Fitting a helical minibinder to an anti-sigma factor antagonist

The chemical problem at this site was one of mixed character. Greasy side chains lay close to charged ones, and between them ran a stretch of small residues that left the backbone exposed. A binder had to cover nonpolar surface while giving partners to the polar groups it took away from water. The target was the anti-sigma factor antagonist of a Leptospiraceae bacterium, possibly a single domain of it, and the binder was a miniprotein of 72 residues.

The target sequence: MSDSSLSIQKQESGGVTIVKVAGKLDAKTAPGLNNELKGLIAVGKVKLVIDMSGVSYIASAGVGTLKANLVAAKKASGDLRLAGLTSEVRDVLDVLGFTKLFVVTPSVADAMNGL

The starting binder: SLSESEKKKLRKILIAYFAGGKEEYQKLLKKFMKKSSGNTIELLIKFDELWQKGDGKNADRFDELEREILNQ

Here is the predicted structure of the unmutated complex.
């Protein structure tokens, strides 16, 4: 299980950028997601929904990446919301108290409400 | 071995490192080191040194160190 990968797909809908991620979000893969999210924020796409429904595993590097980009999006008067957390990812965030930092919803459609 | 509370604190320190808050990381680490075992401190120093090499090529080693730190 040393081979990690993450797929990242982006879609625009109604002024919101949807970033669909699938795979493992760890020290190997988090830099790629960080680069994508920082790039979006830098060009003014600061209303972000991360579709996490394909994320099977998250390590501290992944949580750190999500938190750093939440802070950056909020600083730019946007937000970064999480949709479709798997039970294992949600458990990690719940234990750490980080589910309170994000708007977390069952679906992308729900996360888009009020953006 | 580490309590569940200590594991939570360590994971938050590791997350602070990656969240781009090296100053926050160092502050939390210093506070935590006052009450930690030497083995946990040694692993955290190794983690910090590996990251400061700055090349990302050691991602599997970072993930291994994180697991080692949290399973003390």

All the structures were models, and every verdict on binding was a prediction drawn from a modeled interface, never a measurement.

At the outset, the binder's first helix lay against the target's Val95, Leu96 and Phe98 and extended over the region from Ser60 to Gly64. Its fourth helix met the target loop bearing Asp26, Ala27 and Lys28, and also reached Ser60. A script chose the mutations, and each variant was built on, and compared with, the best design up to that point, which we called the template.

1. In the K8I variant, the predicted bond with the target was stronger than in the starting design. The binder's Lys8, in the first helix, had rested against the target's Val95, and isoleucine kept that contact. A branched hydrocarbon was presumably a better neighbor for valine than a flexible chain ending in a charge. Other contacts shifted too: the binder's Arg11 traded a hydrogen bond to the backbone of the target's Ile58 for a backbone hydrogen bond with Ser60. The binder's Leu14 gained contact with Ser60 as Phe18 lost it, and its Ile15 reached the target's Leu96. K8I was carried forward.

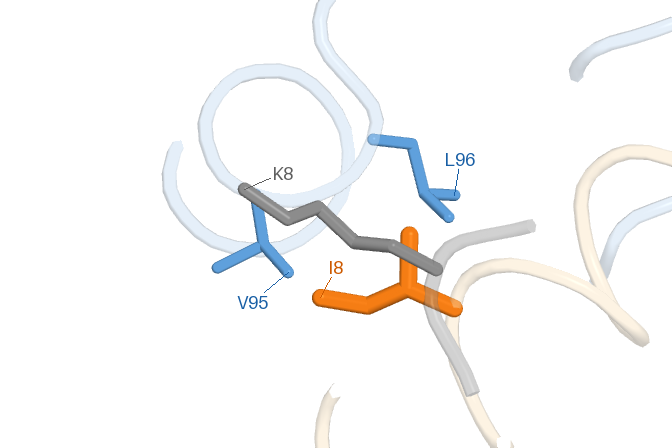
The K8I mutation beside the target's Val95 and Leu96, with the old side chain in gray, the new one in orange and target residues in blue. Only one of the repeated predictions is pictured each time, with dashes for its possible hydrogen bonds; only those that persist from model to model count as bonds in the text.

2. The predicted affinity conferred by K12L+I15V exceeded that of the template. Both positions lay farther along the first helix. The binder's Lys12 had touched the target's Leu96, whereas leucine reached both Leu96 and Phe98. At position 15, the shorter valine gave up Leu96 but held on to the target's Ser60, Val63 and Phe98. The pair plausibly covered this oily patch better, with less charge nearby, although neither mutation could be credited alone. Both entered the template.

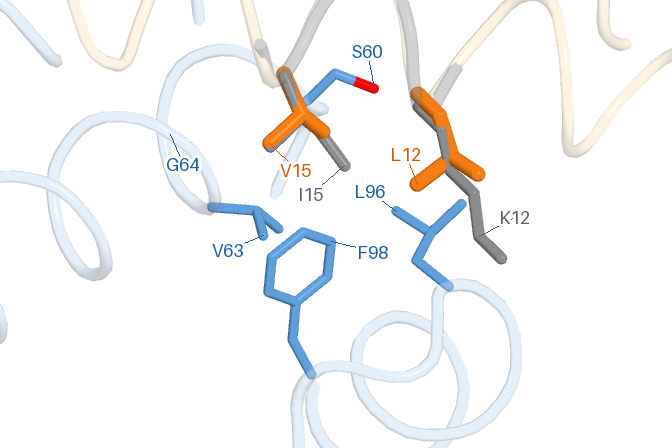
K12L+I15V with the target's Ser60, Val63, Gly64, Leu96 and Phe98.

3. When D60N+E66P was introduced into the template, predicted binding declined sharply, and the model could no longer place the binder with confidence. In the fourth helix, the binder's Asp60 had formed a salt bridge with the target's Lys28, while Glu66 had hydrogen bonded to both the side chain and the backbone of the target's Ser60. Asparagine removed the charge needed for the bridge, and proline could neither replace the carboxylate nor sit easily within a helix. Either change might have done the damage, and both were discarded.

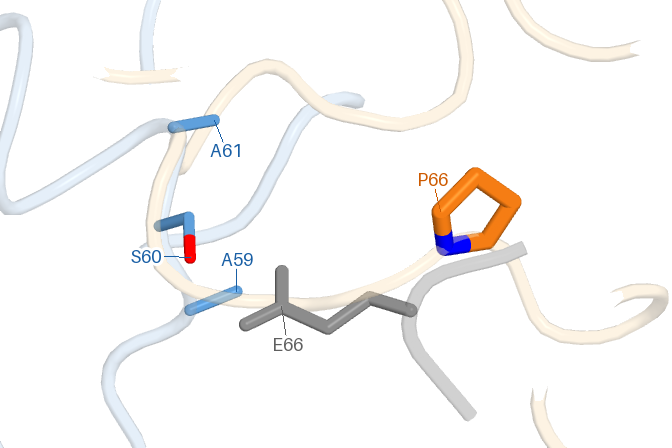
E66P overlaid on the template's pose, near the target's Ala59, Ser60 and Ala61.

4. In the A19L variant, the modeled bond with the target was far weaker than in the template, with no dependable docked arrangement. The binder's Ala19, in the first helix, had sat against the target's Gly64. Because glycine has no side chain, a methyl group can nestle right against the backbone there, and leucine probably demanded more room than existed. Alanine stayed.

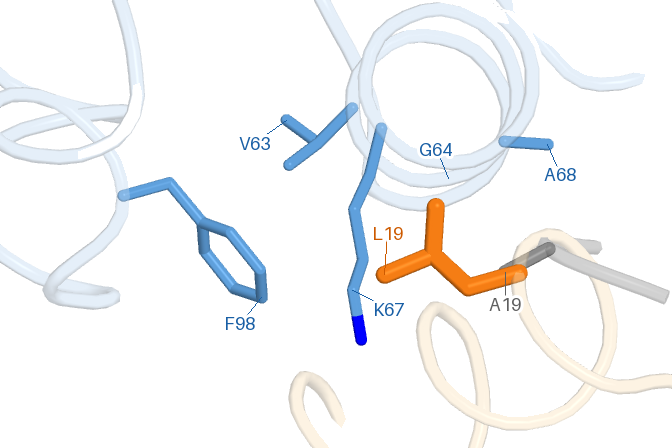
A19L overlaid on the template's pose, among the target's Val63, Gly64, Lys67, Ala68 and Phe98.

5. The computed affinity conferred by K27R+D63N surpassed that of the template. The binder's position 27, in the second helix, made no lasting contact with the target as either lysine or arginine. Its Asp63, however, had sat close to the target's Asp26, one negative charge facing another. Asparagine donated a hydrogen bond to that aspartate and kept one to the backbone of the target's Ala27, while losing one to the Lys28 backbone. Turning repulsion into attraction was the likeliest explanation, though D63N was never tested alone. Both mutations were kept.

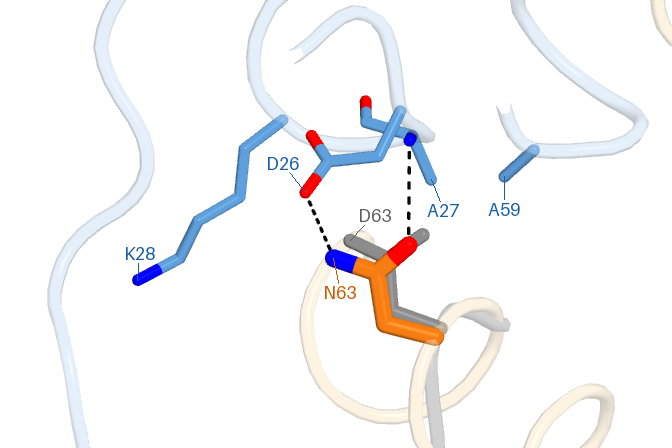
D63N with the target's Asp26, Ala27, Lys28 and Ala59.

6. When L14I was introduced, predicted binding held roughly steady. The binder's Leu14, in the first helix, had leaned on the target's Ser60, and isoleucine touched Ala61 as well. Meanwhile, the backbone hydrogen bond between the binder's Arg11 and that serine disappeared. The gain and the loss may have cancelled, and the template retained leucine.

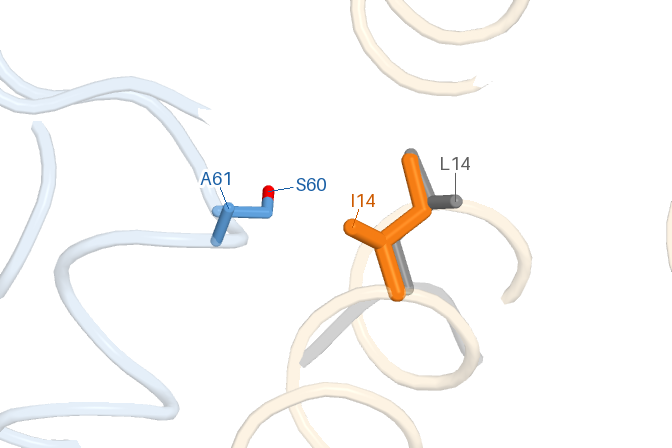
L14I beside the target's Ser60 and Ala61.

7. In the I13K variant, the bond with the target was predicted to be much weaker than in the template, and the complex became uncertain. The binder's Ile13 had made no persistent contact with the target, so the interface offered no explanation. Perhaps it helped hold the first helix against the rest of the binder, a job poorly suited to a charged lysine. The mutation was dropped.

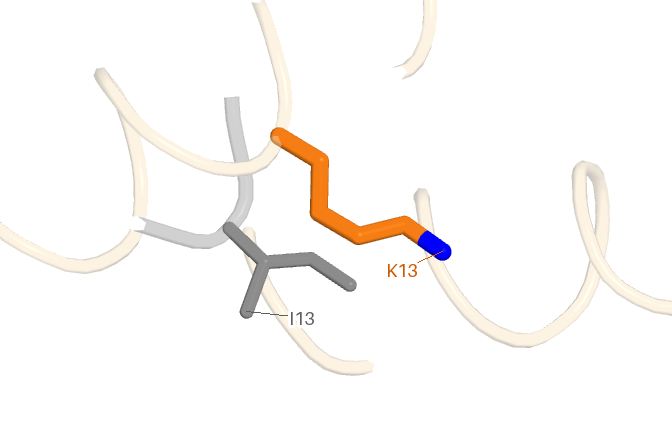
The binder's I13K mutation, with no target residue near enough to be drawn.

8. The predicted affinity conferred by F18L trailed that of the template by a wide margin, and no reliable binding geometry emerged. The binder's Phe18, in the first helix, had touched the target's Ala27 and Ala61. Leucine was still hydrophobic, but its forked shape may have fitted this spot less well than a flat ring. The template was left unchanged.

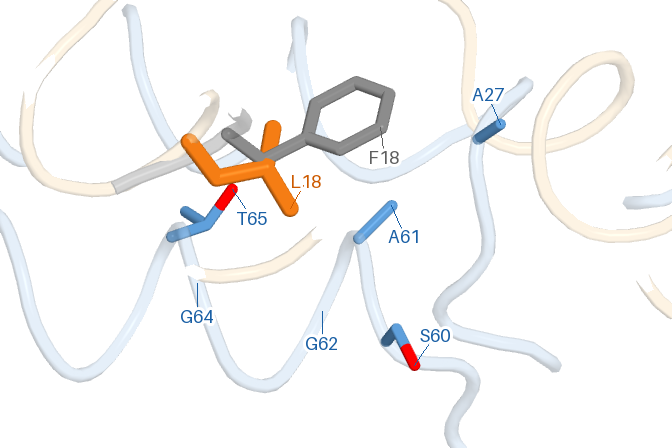
F18L overlaid on the template's pose, with the target's Ala27, Ser60, Ala61, Gly62, Gly64 and Thr65.

9. When E66H was introduced, modeled binding fell steeply, leaving the binder's placement in doubt. Its Glu66 had lain against the target's Ala59 and Ser60, accepting hydrogen bonds from the serine's hydroxyl and backbone. Histidine can form hydrogen bonds too, but its rigid, mostly neutral ring probably could not reproduce the reach and geometry of the carboxylate. Glutamate remained.

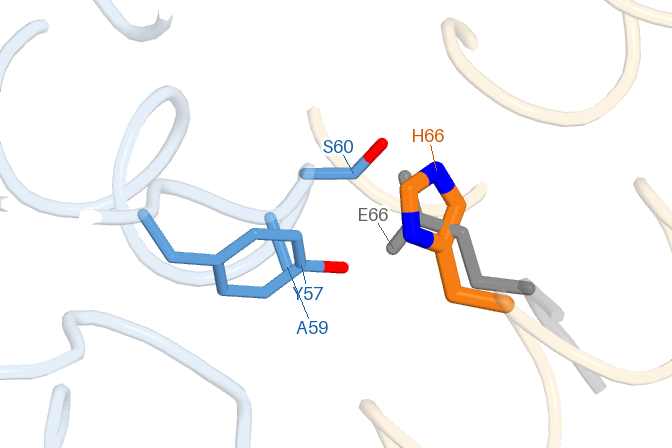
E66H overlaid on the template's pose, near the target's Tyr57, Ala59 and Ser60.

10. In the A59I variant, the computed bond with the target was far weaker than in the template, and the model settled on no convincing complex. The binder's Ala59, in the fourth helix, had fitted against the target's Ala27 and Lys28. A bulky, branched side chain may have pushed that loop away and disturbed the polar contacts nearby. Isoleucine was not adopted.

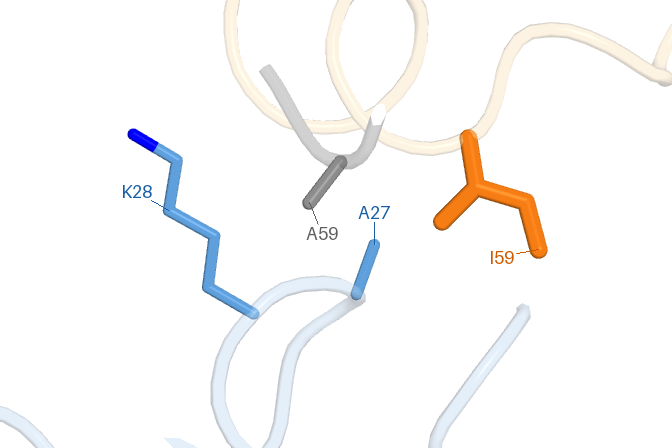
A59I facing the target's Ala27 and Lys28.

11. The affinity predicted for F18G exceeded that of the template. Removing the ring cost the binder its contacts from this position to the target's Ala27 and Ala61, but the backbone of Gly18 now hydrogen bonded to the target's Thr65, including to its backbone. The binder's Arg11 exchanged its backbone hydrogen bond with the target's Ser60 for a side-chain one, and its Val15 left the target's Val63. Since leucine had fared badly here, simply being smaller was not enough. Glycine apparently allowed a different kind of contact, main chain to main chain, and it joined the template.

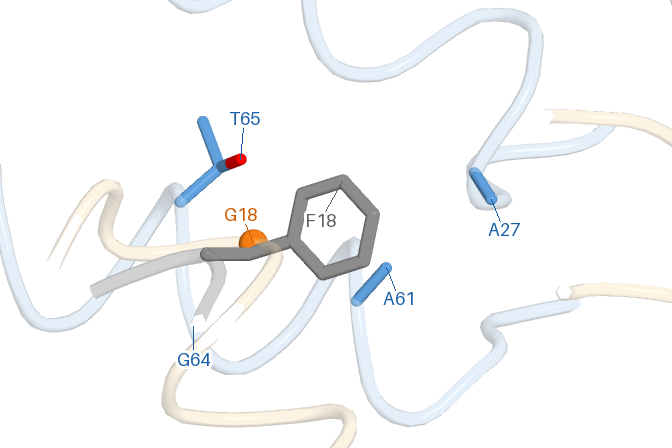
F18G with the target's Ala27, Ala61, Gly64 and Thr65.

12. When I8V+R67K was introduced, predicted binding stayed about level. The binder's Ile8 had packed against the target's Val95, whereas valine only grazed Val95 and Leu96. Position 67, in the binder's fourth helix, stayed clear of steady contact with either side chain. The result suggested that a shorter nonpolar residue could serve at position 8, with the caveat that two things had changed. Neither mutation was retained.

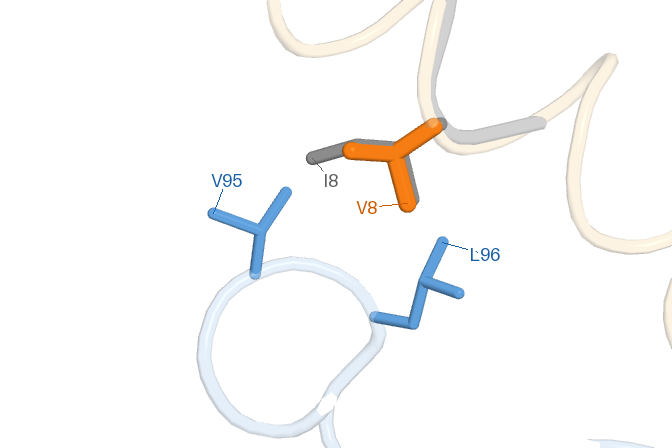
I8V beside the target's Val95 and Leu96.

13. In the N58P variant, the expected bond with the target was much weaker than in the template, with no trustworthy bound orientation. The binder's Asn58 lay in the loop leading into the fourth helix and had no regular target partner, so contacts did not account for the loss. Proline may have bent that loop and displaced the binder's neighboring Ala59 and Asp60. Asparagine was kept.

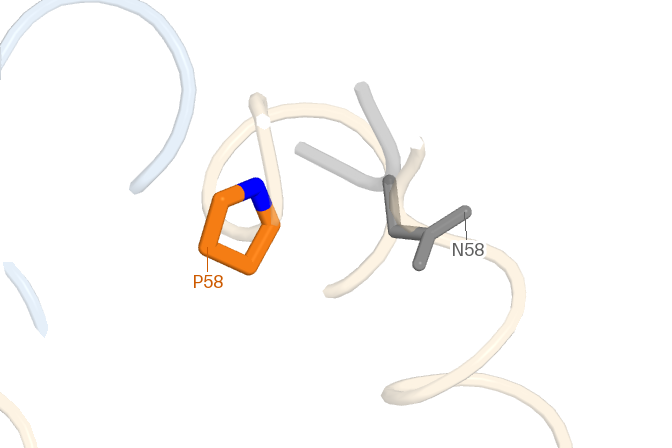
N58P overlaid on the template's pose, with no target residue within drawing range.

14. The modeled affinity conferred by A59P+N63D fell far short of the template's, and the docking became unreliable. Proline replaced the binder's small contact with the target's Ala27 and Lys28 and constrained the start of the fourth helix. Aspartate removed the hydrogen bond donor facing the target's Asp26 and restored a like charge. Earlier templates had docked with Asp63, which cast suspicion on the proline or the combination without settling the matter. Both were set aside.

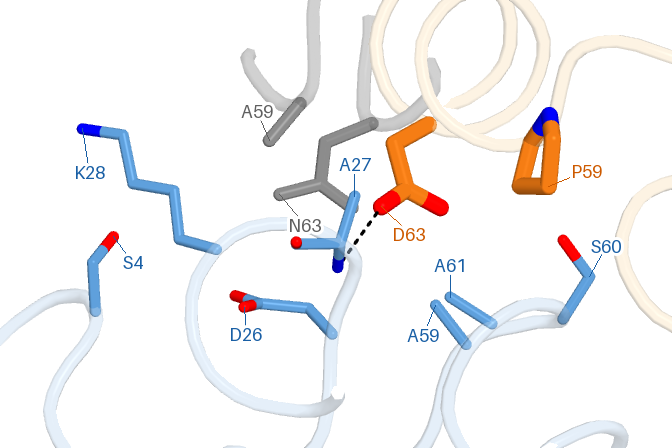
A59P+N63D with the target's Ser4, Asp26, Ala27, Lys28, Ala59, Ser60 and Ala61.

15. When L12E+E66K was introduced, predicted binding dropped heavily, and the binder found no well-defined position. Its Leu12 had packed against the target's Phe98, where a carboxylate would be costly to bury. At position 66, lysine put a positive donor where glutamate had accepted hydrogen bonds from the target's Ser60. Both halves of the interface were altered at once, so the blame could not be divided. The template stood.

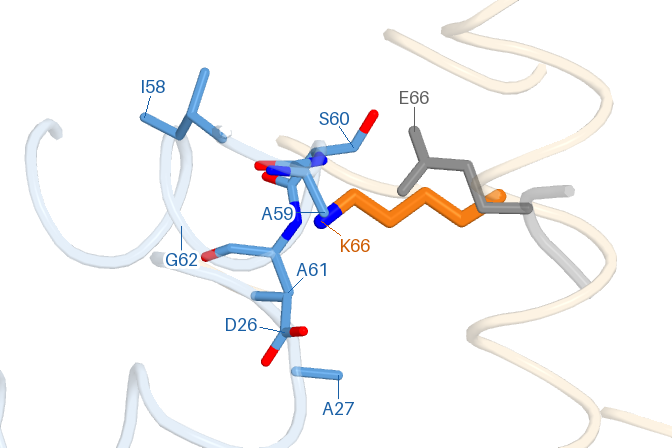
E66K overlaid on the template's pose, with the target's Asp26, Ala27 and Ile58 through Gly62.

16. In the G18A variant, the predicted bond with the target was far weaker than in the template, and the bound arrangement was again uncertain. The binder's Gly18 had offered its backbone to the target's Thr65. Even a methyl group may have blocked that close approach, or disfavored the backbone shape it required, without supplying the packing that phenylalanine once had. Glycine stayed.

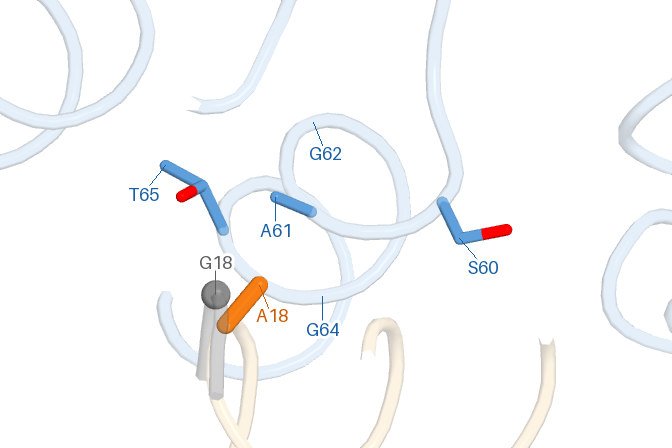
G18A overlaid on the template's pose, with the target's Ser60, Ala61, Gly62, Gly64 and Thr65.

The best design overall was therefore variant 11, carrying K8I+K12L+I15V+F18G+K27R+D63N. Its interface was modeled with confidence, and it was predicted to bind far better than the starting design.

The final binder: SLSESEKIKLRLILVAYGAGGKEEYQRLLKKFMKKSSGNTIELLIKFDELWQKGDGKNADRFNELEREILNQ

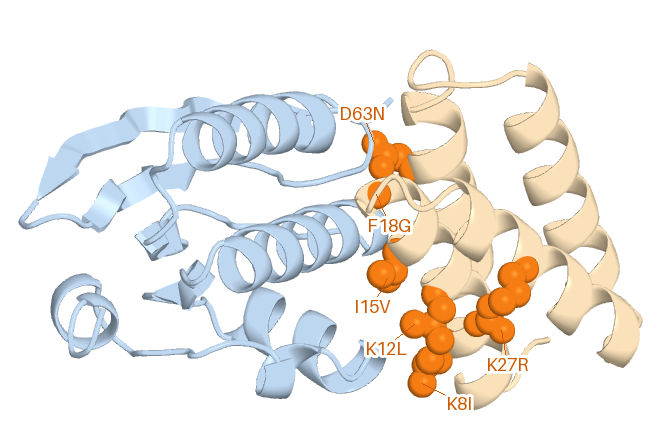
The whole final complex, with the target in pale blue, the binder in pale orange and the side chains that differ from the start as orange spheres.

What, then, did this target want from a binder? Along the first helix, the predictions favored aliphatic side chains at positions 8, 12 and 15, covering the target's Val95 and Phe98, with Arg11 lying against Leu96 and joining Leu14 at the target's Ser60. Where the helices came closest, they favored very little bulk: glycine at binder position 18 to reach the target's Thr65, and alanine at 19 over Gly64.

Along the fourth helix, they favored a small Ala59 against the target loop and well-matched polar partners: Asp60 for the target's Lys28, a neutral Asn63 for its Asp26, and Glu66 for its Ser60, although the evidence for positions 60 and 63 came from paired mutations. They argued against larger residues at binder positions 19 and 59, leucine or alanine at 18, and replacing Glu66. They also warned against proline in or just before the fourth helix, and against lysine at position 13, which mattered in the models even though it made no steady contact with the target.